Client: The site has a tyrosine in a loop, with a tryptophan on a strand nearby. The target is an MmcQ/YjbR family DNA-binding protein from Tessaracoccus: MPHAFDPHHPTLVRVRQLALALPGAAEKLVVGHPAFYTRKVFAYFGMSYKTGDTWTHNPVSVSVLLPDDERLALLEEARCFVPGYIGPAGFVGVLLDDATDWEEIGELLEESFRLTAGARLVAALDGRHRSS

The starting minibinder is: MENIFVEFEDKEEAREFLKKLVEKVFPDAELKEYDHPNVIINVYTKNYGANAILYYDEEKGKYVVEIFDYDENEILKALKTKKLKEFLR

The predicted pose of the binder on its target:
Amino acid sequence: MPHAFDPHHPTLVRVRQLALALPGAAEKLVVGHPAFYTRKVFAYFGMSYKTGDTWTHNPVSVSVLLPDDERLALLEEARCFVPGYIGPAGFVGVLLDDATDWEEIGELLEESFRLTAGARLVAALDGRHRSS
Amino acid sequence: MENIFVEFEDKEEAREFLKKLVEKVFPDAELKEYDHPNVIINVYTKNYGANAILYYDEEKGKYVVEIFDYDENEILKALKTKKLKEFLR
């Protein structure tokens, strides 16, 4: 699959910076979409979604894995969506624009990382927080 | 871990490969078919995301199964017999 986004798209660059700051995080393409992973993917950029019968293709967005209650609470917000393909696995998408609270995005990325990275990498992150 | 790509010219061959992949490699996975133009089927487990996606690559003119977020030991077992495609035929 060719790239769904310019690798230098400014919003993608911001998401990449936040995601790759997490211990052991790396980047790959999944079905042409940027994905950030350790053992498993914890964030996807630009996943398409369906509303009714209409697809919104490759929105500027980040999708993260969250506990069901937190995901369902976020899905009540207009900026959030159930991403195609990965939604059934527990991912929630967040549209990104000039109003985006980037501290919130960083916290969502960290939470998804904590669910996916395993105990060693989570402990590494906790050590950084105590040292910083 | 790097994603695995298996290419097919025939859509039904790709679909059958994916069904066998679920049967032999991801037995607890579910299949979901899409009406999206470029994604046809995804295979996912309820734990931590999707495992494989069947899509049409317009630039190559081919159907592709892209395997990601997989248990490396299960994939390595499948690969011992040759190419994964040949294993699942």
């Amino acid at each position: 699959m060719p790239h769904a986004f310019d690798p230098h798209h400014p919003t993608l660059v911001r998401v990449r910076q936040l995601a790759l700051a997490l211990p052991g995080a790396a980047e790959k393409l999944v079905v042409g979409h940027p994905a950030f992973y350790t053992r498993k993917v914890f964030a996807y950029f630009g996943m398409s979604y369906k509303t009714g019968d209409t697809w919104t293709h490759n929105p500027v967005s980040v999708s993260v894995l969250l506990p069901d209650d937190e995901r369902l609470a976020l899905l009540e917000e207009a900026r959030c969506f159930v991403p195609g393909y990965i939604g059934p696995a527990g991912f929630v998408g967040v549209l990104l624009d000039d109003a985006t609270d980037w501290e919130e995005i960083g916290e969502l990325l960290e939470e998804s990382f904590r669910l996916t990275a395993g105990a060693r990498l989570v402990a590494a992150l906790d050590g950084r927080h105590r040292s910083s | 871990m790097e994603n695995i790509f298996v290419e097919f010219e025939d859509k039904e061959e790709a679909r059958e490969f994916l069904k066998k992949l679920v049967e032999k490699v991801f037995p607890d996975a579910e299949l979901k078919e899409y009406d999206h133009p470029n994604v046809i089927i995804n295979v996912y487990t309820k734990n931590y995301g999707a495992n494989a996606i069947l899509y049409y690559d317009e630039e190559k003119g081919k159907y592709v199964v892209e395997i990601f977020d997989y248990d490396e030991n299960e994939i390595l077992k499948a690969l011992k017999t040759k190419k994964l495609k040949e294993f699942l035929r």

Consultant: That is target Tyr85, which the binder touches from both loop and strand positions. All structures and outcomes here are computed, not measured.

Client: In the binder, do Met1 to Phe, Asn3 to Arg and Phe68 to Met improve binding?

Consultant: No, predicted binding declines sharply, with no reliable pose. Met1 and Asn3 originally hydrogen-bond to target Lys28, which an arginine might repel.

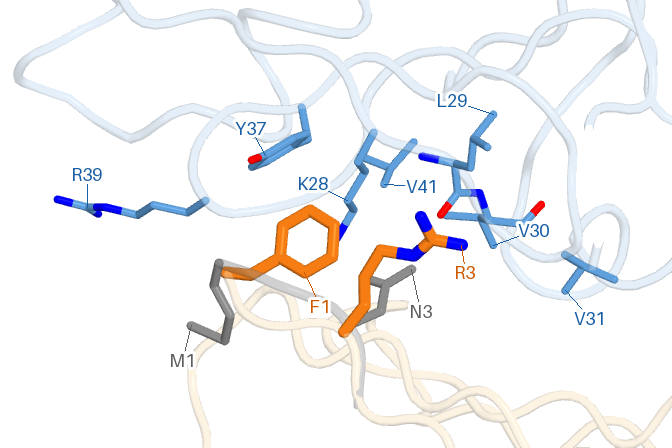
Met1 to Phe and Asn3 to Arg, overlaid on the earlier pose near target Lys28, with old side chains gray, new ones orange and target residues blue. Dashes in these pictures mark polar contacts in a single prediction; the discussion ignores those that don't recur across predictions.

Client: What happens with Asp35 to Glu, Tyr44 to Phe and Asp69 to Met?

Consultant: Binding likely falls steeply, and the docking becomes uncertain. Asp35 pairs with target Lys50, Tyr44 rests on target Pro88, and Asp69 hydrogen-bonds to target Val41's backbone, a role methionine fills poorly.

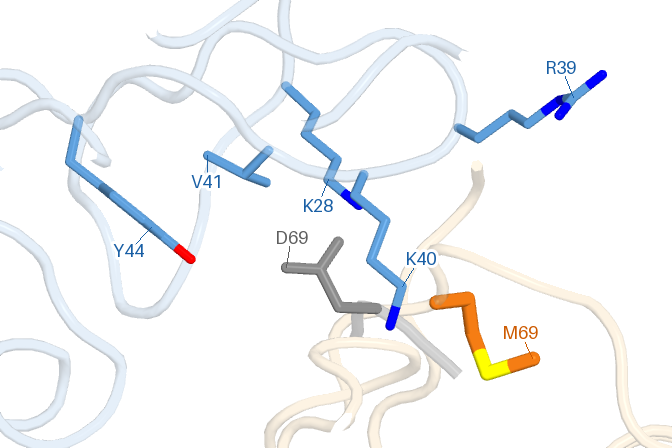
Asp69 to Met, overlaid on the earlier pose near target Lys40 and Val41.

Client: Are Asn3 to Leu, Asp35 to Glu and Asn42 to Lys deleterious?

Consultant: Yes, strongly so in the prediction, which finds no trustworthy pose. Asn3 and Asn42 hydrogen-bond to the backbone of target Leu29 and Tyr85, respectively, so losing their amides may matter.

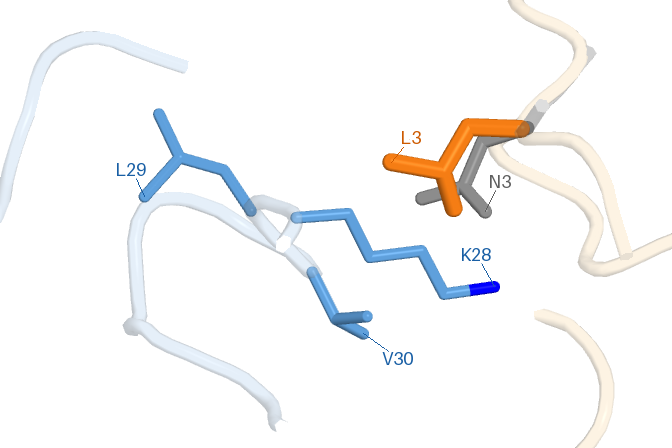
Asn3 to Leu, overlaid on the earlier pose near target Lys28 and Leu29.

Client: Do Asn3 to Gln, Tyr44 to Val and Lys46 to Trp improve on the incumbent?

Consultant: No, predicted binding declines. The longer Gln3 keeps the bond to target Leu29 but loses Lys28. Val44 trades target Pro88 for Ala89, which Trp46 only grazes.

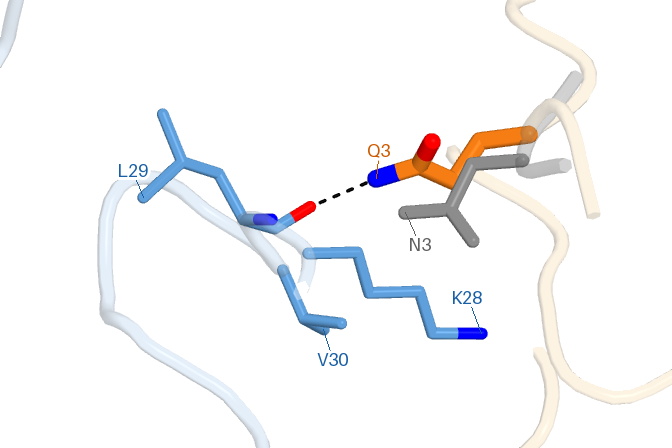
Asn3 to Gln, beside target Lys28 and Leu29.

Client: What happens with Val39 to Arg, Tyr44 to Trp and Glu59 to Trp?

Consultant: Binding likely drops, and placement is uncertain. Val39 and Tyr44 lie against target Tyr85 and Pro88, where larger side chains may not fit.

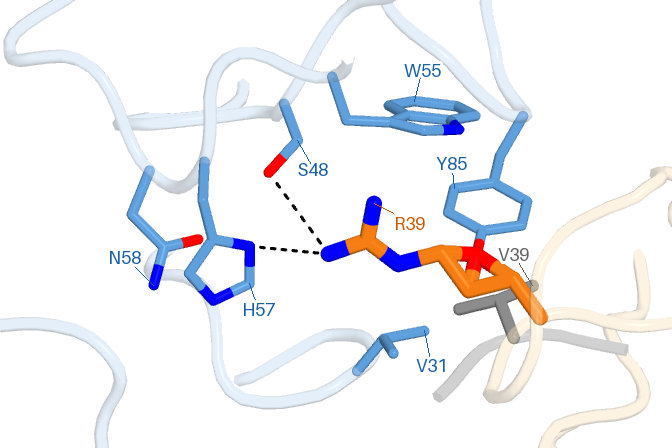
Val39 to Arg, near target Trp55 and Tyr85.

Client: Are His36 to Ser, Glu59 to Asp and Phe68 to Trp deleterious?

Consultant: No, they are predicted to be neutral, so the incumbent stays. The pose shifts, and Ser36 loses target Trp55. Trp68 perhaps compensates by covering target Val30 and Val31 and hydrogen-bonding to target Tyr44.

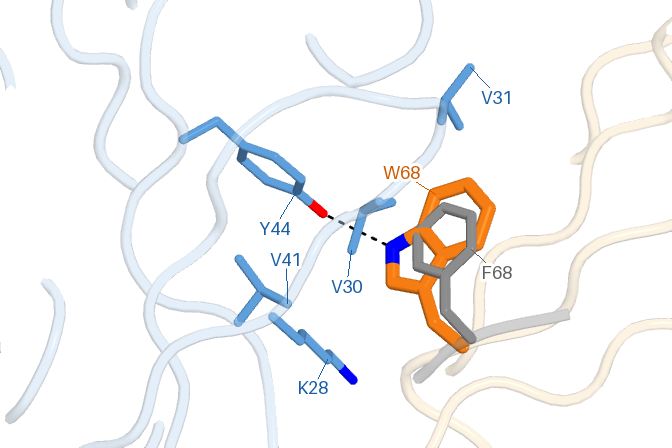
Phe68 to Trp, beside target Val30, Val31 and Tyr44.

Client: Do Asp35 to Ala, Tyr55 to Lys and Glu59 to Lys improve binding?

Consultant: No, predicted binding declines, without a dependable pose. Alanine cannot pair with target Lys50, and lysine replaces a ring lying against the nonpolar target Met1 and Val31.

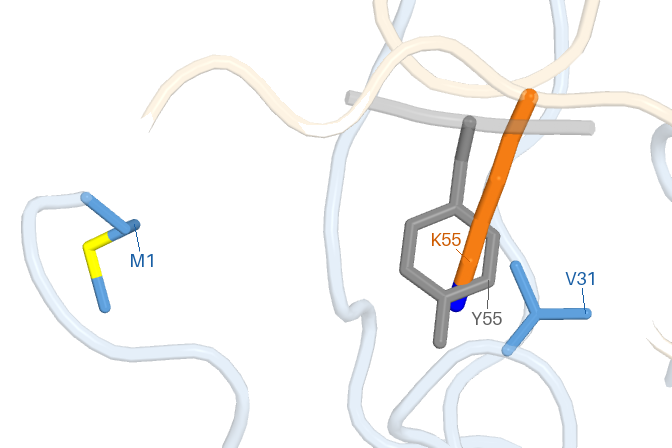
Tyr55 to Lys, near target Met1 and Val31.

Client: What happens with Tyr34 to Gln, Ile53 to Val and Leu76 to Glu?

Consultant: Binding likely rises greatly, making this the incumbent. Gln34 and Val53 keep target Tyr85 while releasing Trp55 and Val31, respectively; Glu76 makes no steady contact. Binder His36 gains target Gly84 and Tyr85, and Pro37 gains Trp55, so smaller side chains may let that loop settle.

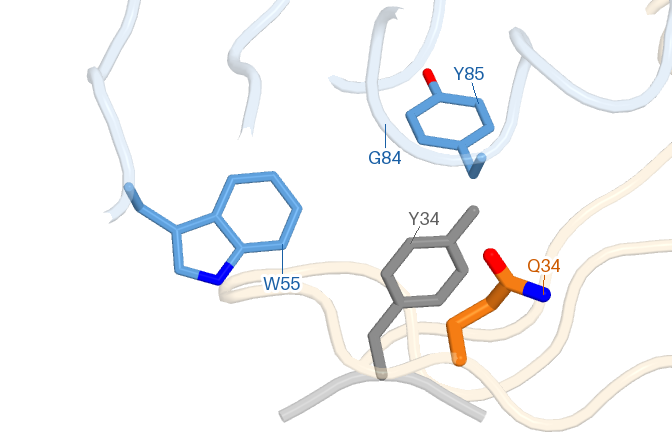
Tyr34 to Gln, beside target Trp55 and Tyr85.

Client: Are Asp35 to Met, Pro37 to Tyr and Glu66 to Pro deleterious?

Consultant: Yes, severely in the model, with no convincing pose. They remove the charge facing target Lys50, the proline against target Trp55 and His57, and the carboxylate bonding to target Val31's backbone.

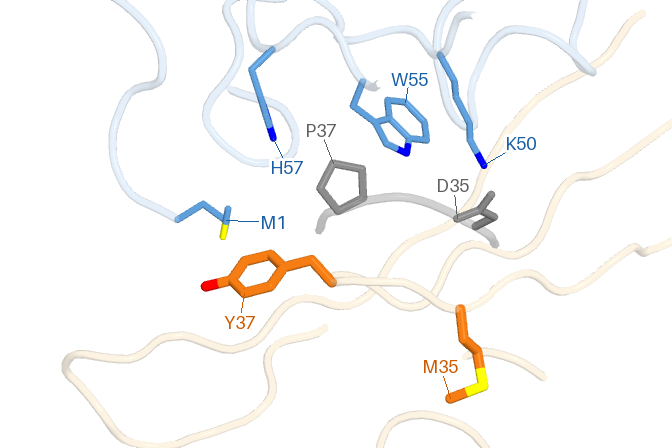
Pro37 to Tyr and Asp35 to Met, overlaid on the earlier pose near target Lys50, Trp55 and His57.

Client: Do Tyr48 to His, Asn51 to Lys and Glu66 to Lys improve binding?

Consultant: No, predicted binding declines sharply, and the pose is unresolved. Positions 48 and 51 border target Lys40, which could repel Lys51, and Lys66 cannot accept target Val31's backbone hydrogen bond.

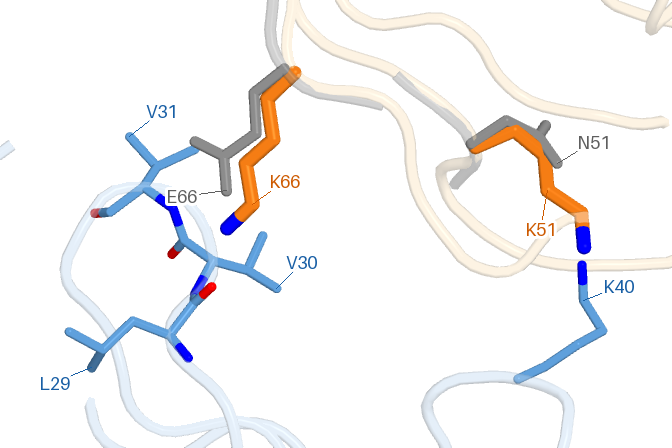
Glu66 to Lys and Asn51 to Lys, overlaid on the earlier pose near target Val31 and Lys40.

Client: What happens with Met1 to Tyr, Asn38 to Gln and Glu66 to His?

Consultant: Binding likely falls steeply. His66 keeps target Val30 but loses the Val31 bond, Gln38 moves from target Met1 to Val31, and Tyr1 finds no steady partner. The binder shifts, and its Asn3 loses contacts with target Lys28 and Leu29.

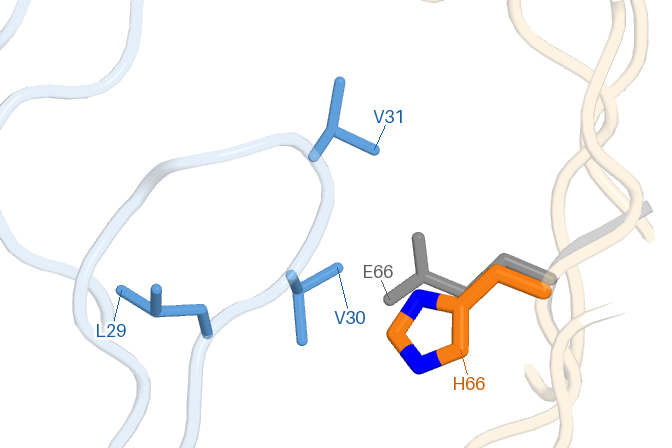
Glu66 to His, beside target Val30 and Val31.

Client: Are Lys32 to Glu, Asn47 to Asp and Ala50 to Val deleterious?

Consultant: No, they are predicted to be advantageous and carry forward. Val50 presses on target Ile86, which alanine only brushed, and Glu32 skims target Pro88. Asp47 gains a backbone-to-backbone bond with target Ala89. These gains may outweigh its closeness to the like-charged target Asp68.

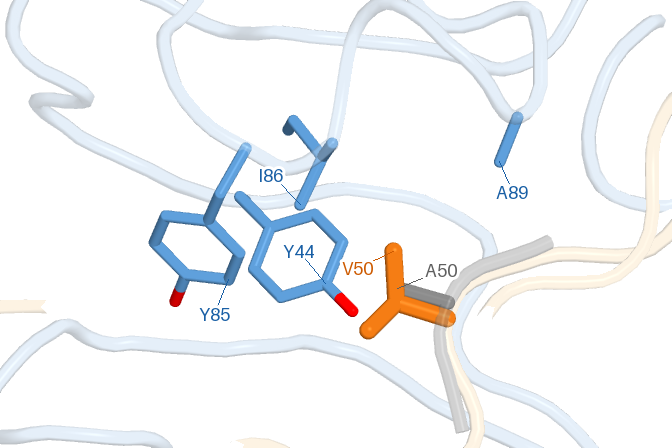
Ala50 to Val, beside target Tyr85 and Ile86.

Client: Do His36 to Tyr, Lys46 to Tyr and Tyr55 to Leu improve on that incumbent?

Consultant: No, predicted binding declines, although Tyr36 adds target His33, Met47 and Ser48. Losses probably dominate: Tyr46 gives up a salt bridge to target Asp68, Leu55 leaves target Met1, and binder Asp69 loses its salt bridge to target Lys40.

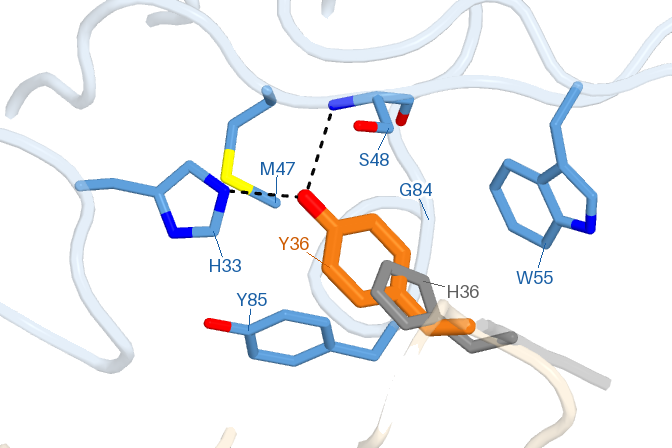
His36 to Tyr, among target His33, Ser48, Trp55 and Tyr85.

Client: What happens with Lys46 to Thr, Glu66 to Met and Phe68 to Trp?

Consultant: Binding likely falls steeply, leaving no credible pose. Trp68 appeared earlier in a neutral design, so suspicion falls more on removing the side chains that bond to target Asp68 and Val31.

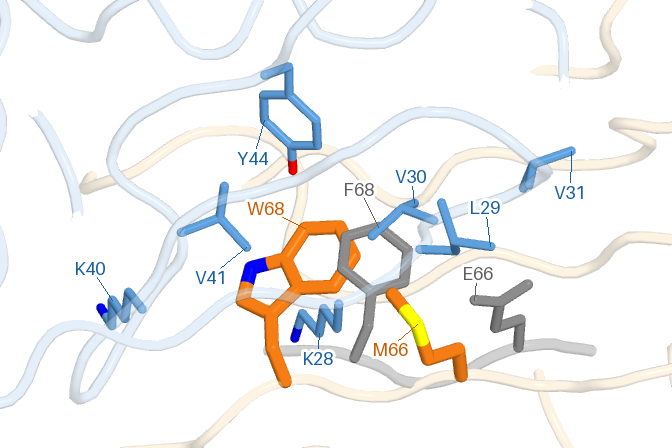
Phe68 to Trp and Glu66 to Met, near target Val30 and Val31.

Client: Are Tyr48 to Leu, Phe68 to Ile and Glu86 to Lys deleterious?

Consultant: No, the prediction finds them advantageous, and this becomes the incumbent. Ile68 preserves the contacts with target Lys28 and Val30, Leu48 loosens against target Lys40, and Lys86 has no steady partner. Binder Asp69 even loses its salt bridge, so contacts don't explain the gain.

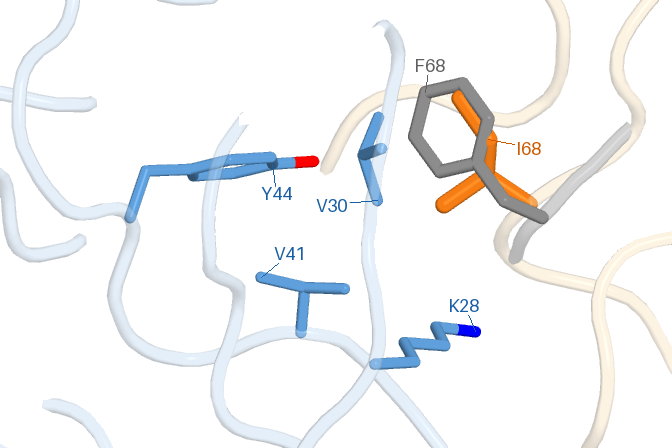
Phe68 to Ile, beside target Lys28 and Val30.

Client: Do Gly49 to Leu, Asn51 to Pro and Asp69 to Glu improve binding?

Consultant: No, predicted binding declines. Gly49 sits lightly by target Ala89 and Phe91, whereas Leu49 meets target Lys40. Glu69 keeps aspartate's contacts and Pro51 makes none, but binder Lys46 loses its salt bridge to target Asp68.

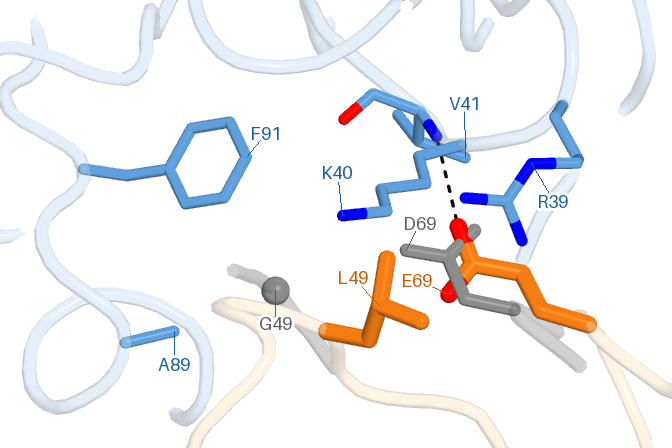
Asp69 to Glu and Gly49 to Leu, near target Lys40, Val41 and Ala89.

Client: What happens with Val25 to Ala, Gly49 to Leu and Asp69 to Glu?

Consultant: Binding likely falls steeply. Leu49 now reaches target Leu65 and Phe91, yet the same salt bridge breaks. Position 25 is off the interface, so shrinking it may loosen the binder's fold.

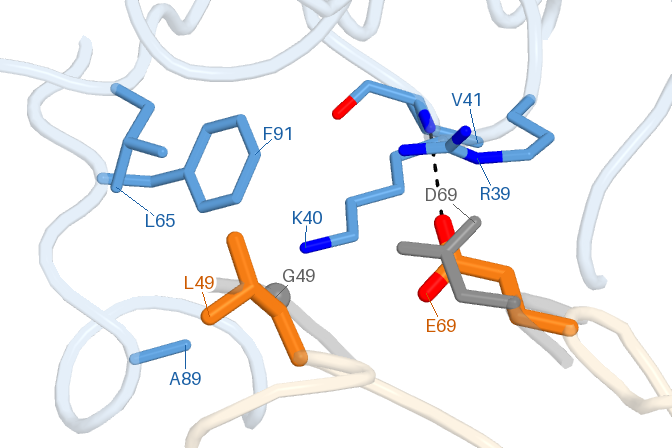
Asp69 to Glu and Gly49 to Leu, near target Lys40, Leu65 and Phe91.

Client: Are Ile41 to Ala, Gly49 to Leu and Asp69 to Glu deleterious?

Consultant: Yes, heavily in the model. Position 41 has no steady target contact, but binder Asn42 loses its packing with target Tyr85. The Lys46 bridge breaks again, perhaps because leucine displaces the neighbouring loop, though Glu69 accompanies it every time.

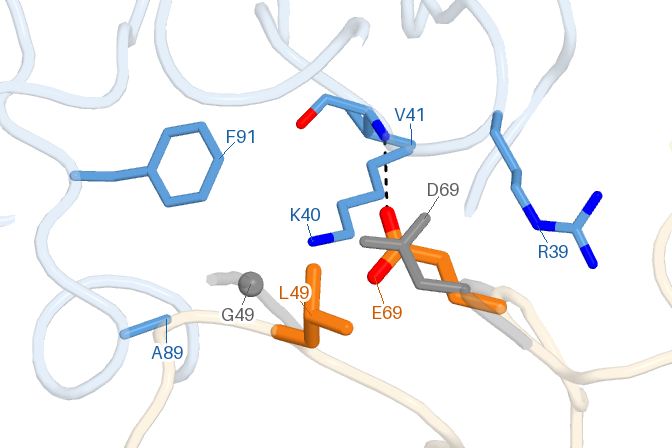
Asp69 to Glu and Gly49 to Leu, near target Lys40, Val41 and Phe91.

Client: Do Pro37 to Asp, Tyr44 to Arg and Ile68 to Tyr improve binding?

Consultant: No, predicted binding declines sharply. Asp37 hydrogen-bonds to target His57 but abandons Trp55, and Arg44 loses target Ala89. Tyr68 bonds to target Val31's backbone, but the pose shifts and binder positions 1, 3 and 68 lose their bonds to target Lys28.

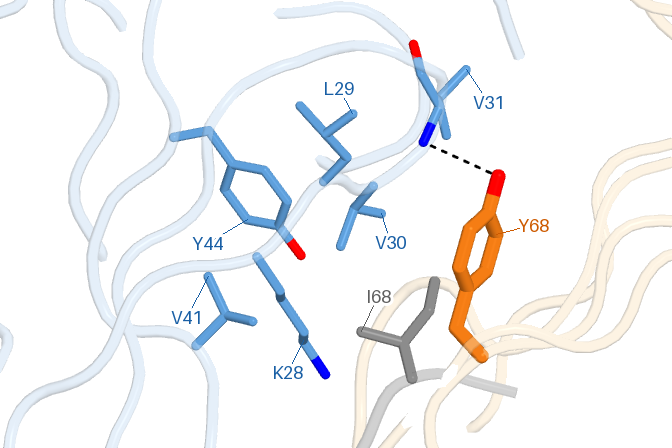
Ile68 to Tyr, beside target Lys28, Val30 and Val31.

Client: Which design is best overall?

Consultant: The one combining Lys32 to Glu, Tyr34 to Gln, Asn47 to Asp, Tyr48 to Leu, Ala50 to Val, Ile53 to Val, Phe68 to Ile, Leu76 to Glu and Glu86 to Lys. It is predicted to bind far better than the start, with a confidently modelled interface: MENIFVEFEDKEEAREFLKKLVEKVFPDAELEEQDHPNVIINVYTKDLGVNAVLYYDEEKGKYVVEIIDYDENEIEKALKTKKLKKFLR

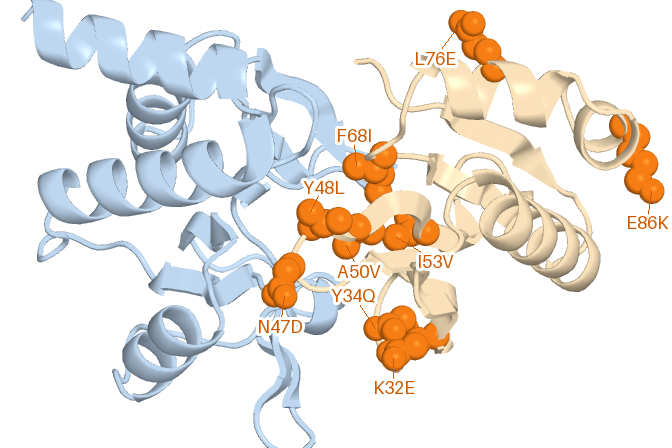
The final complex, with the target pale blue, the binder pale orange and changed side chains as orange spheres.

Client: What does this target want from a binder?

Consultant: The predictions favor surrounding target Tyr85 with modestly sized side chains: binder Gln34, His36, Val39, Asn42, Val50 and Val53. Rings suit the flanks, with Pro37 on target Trp55, Tyr44 on target Pro88 and Tyr55 on target Met1 and Val31. Position 68 suits a nonpolar side chain against target Val30.

They also favor hydrogen bonds from binder Asn3, Asn42, Glu66 and Asp69 to the target backbone, and salt bridges from binder Asp35 and Lys46 to target Lys50 and Asp68. They disfavor replacing those polar anchors, pairing Leu49 with Glu69, and adding contacts at the expense of those around target Lys28. Since every edit came in a group, each single-position preference remains an inference.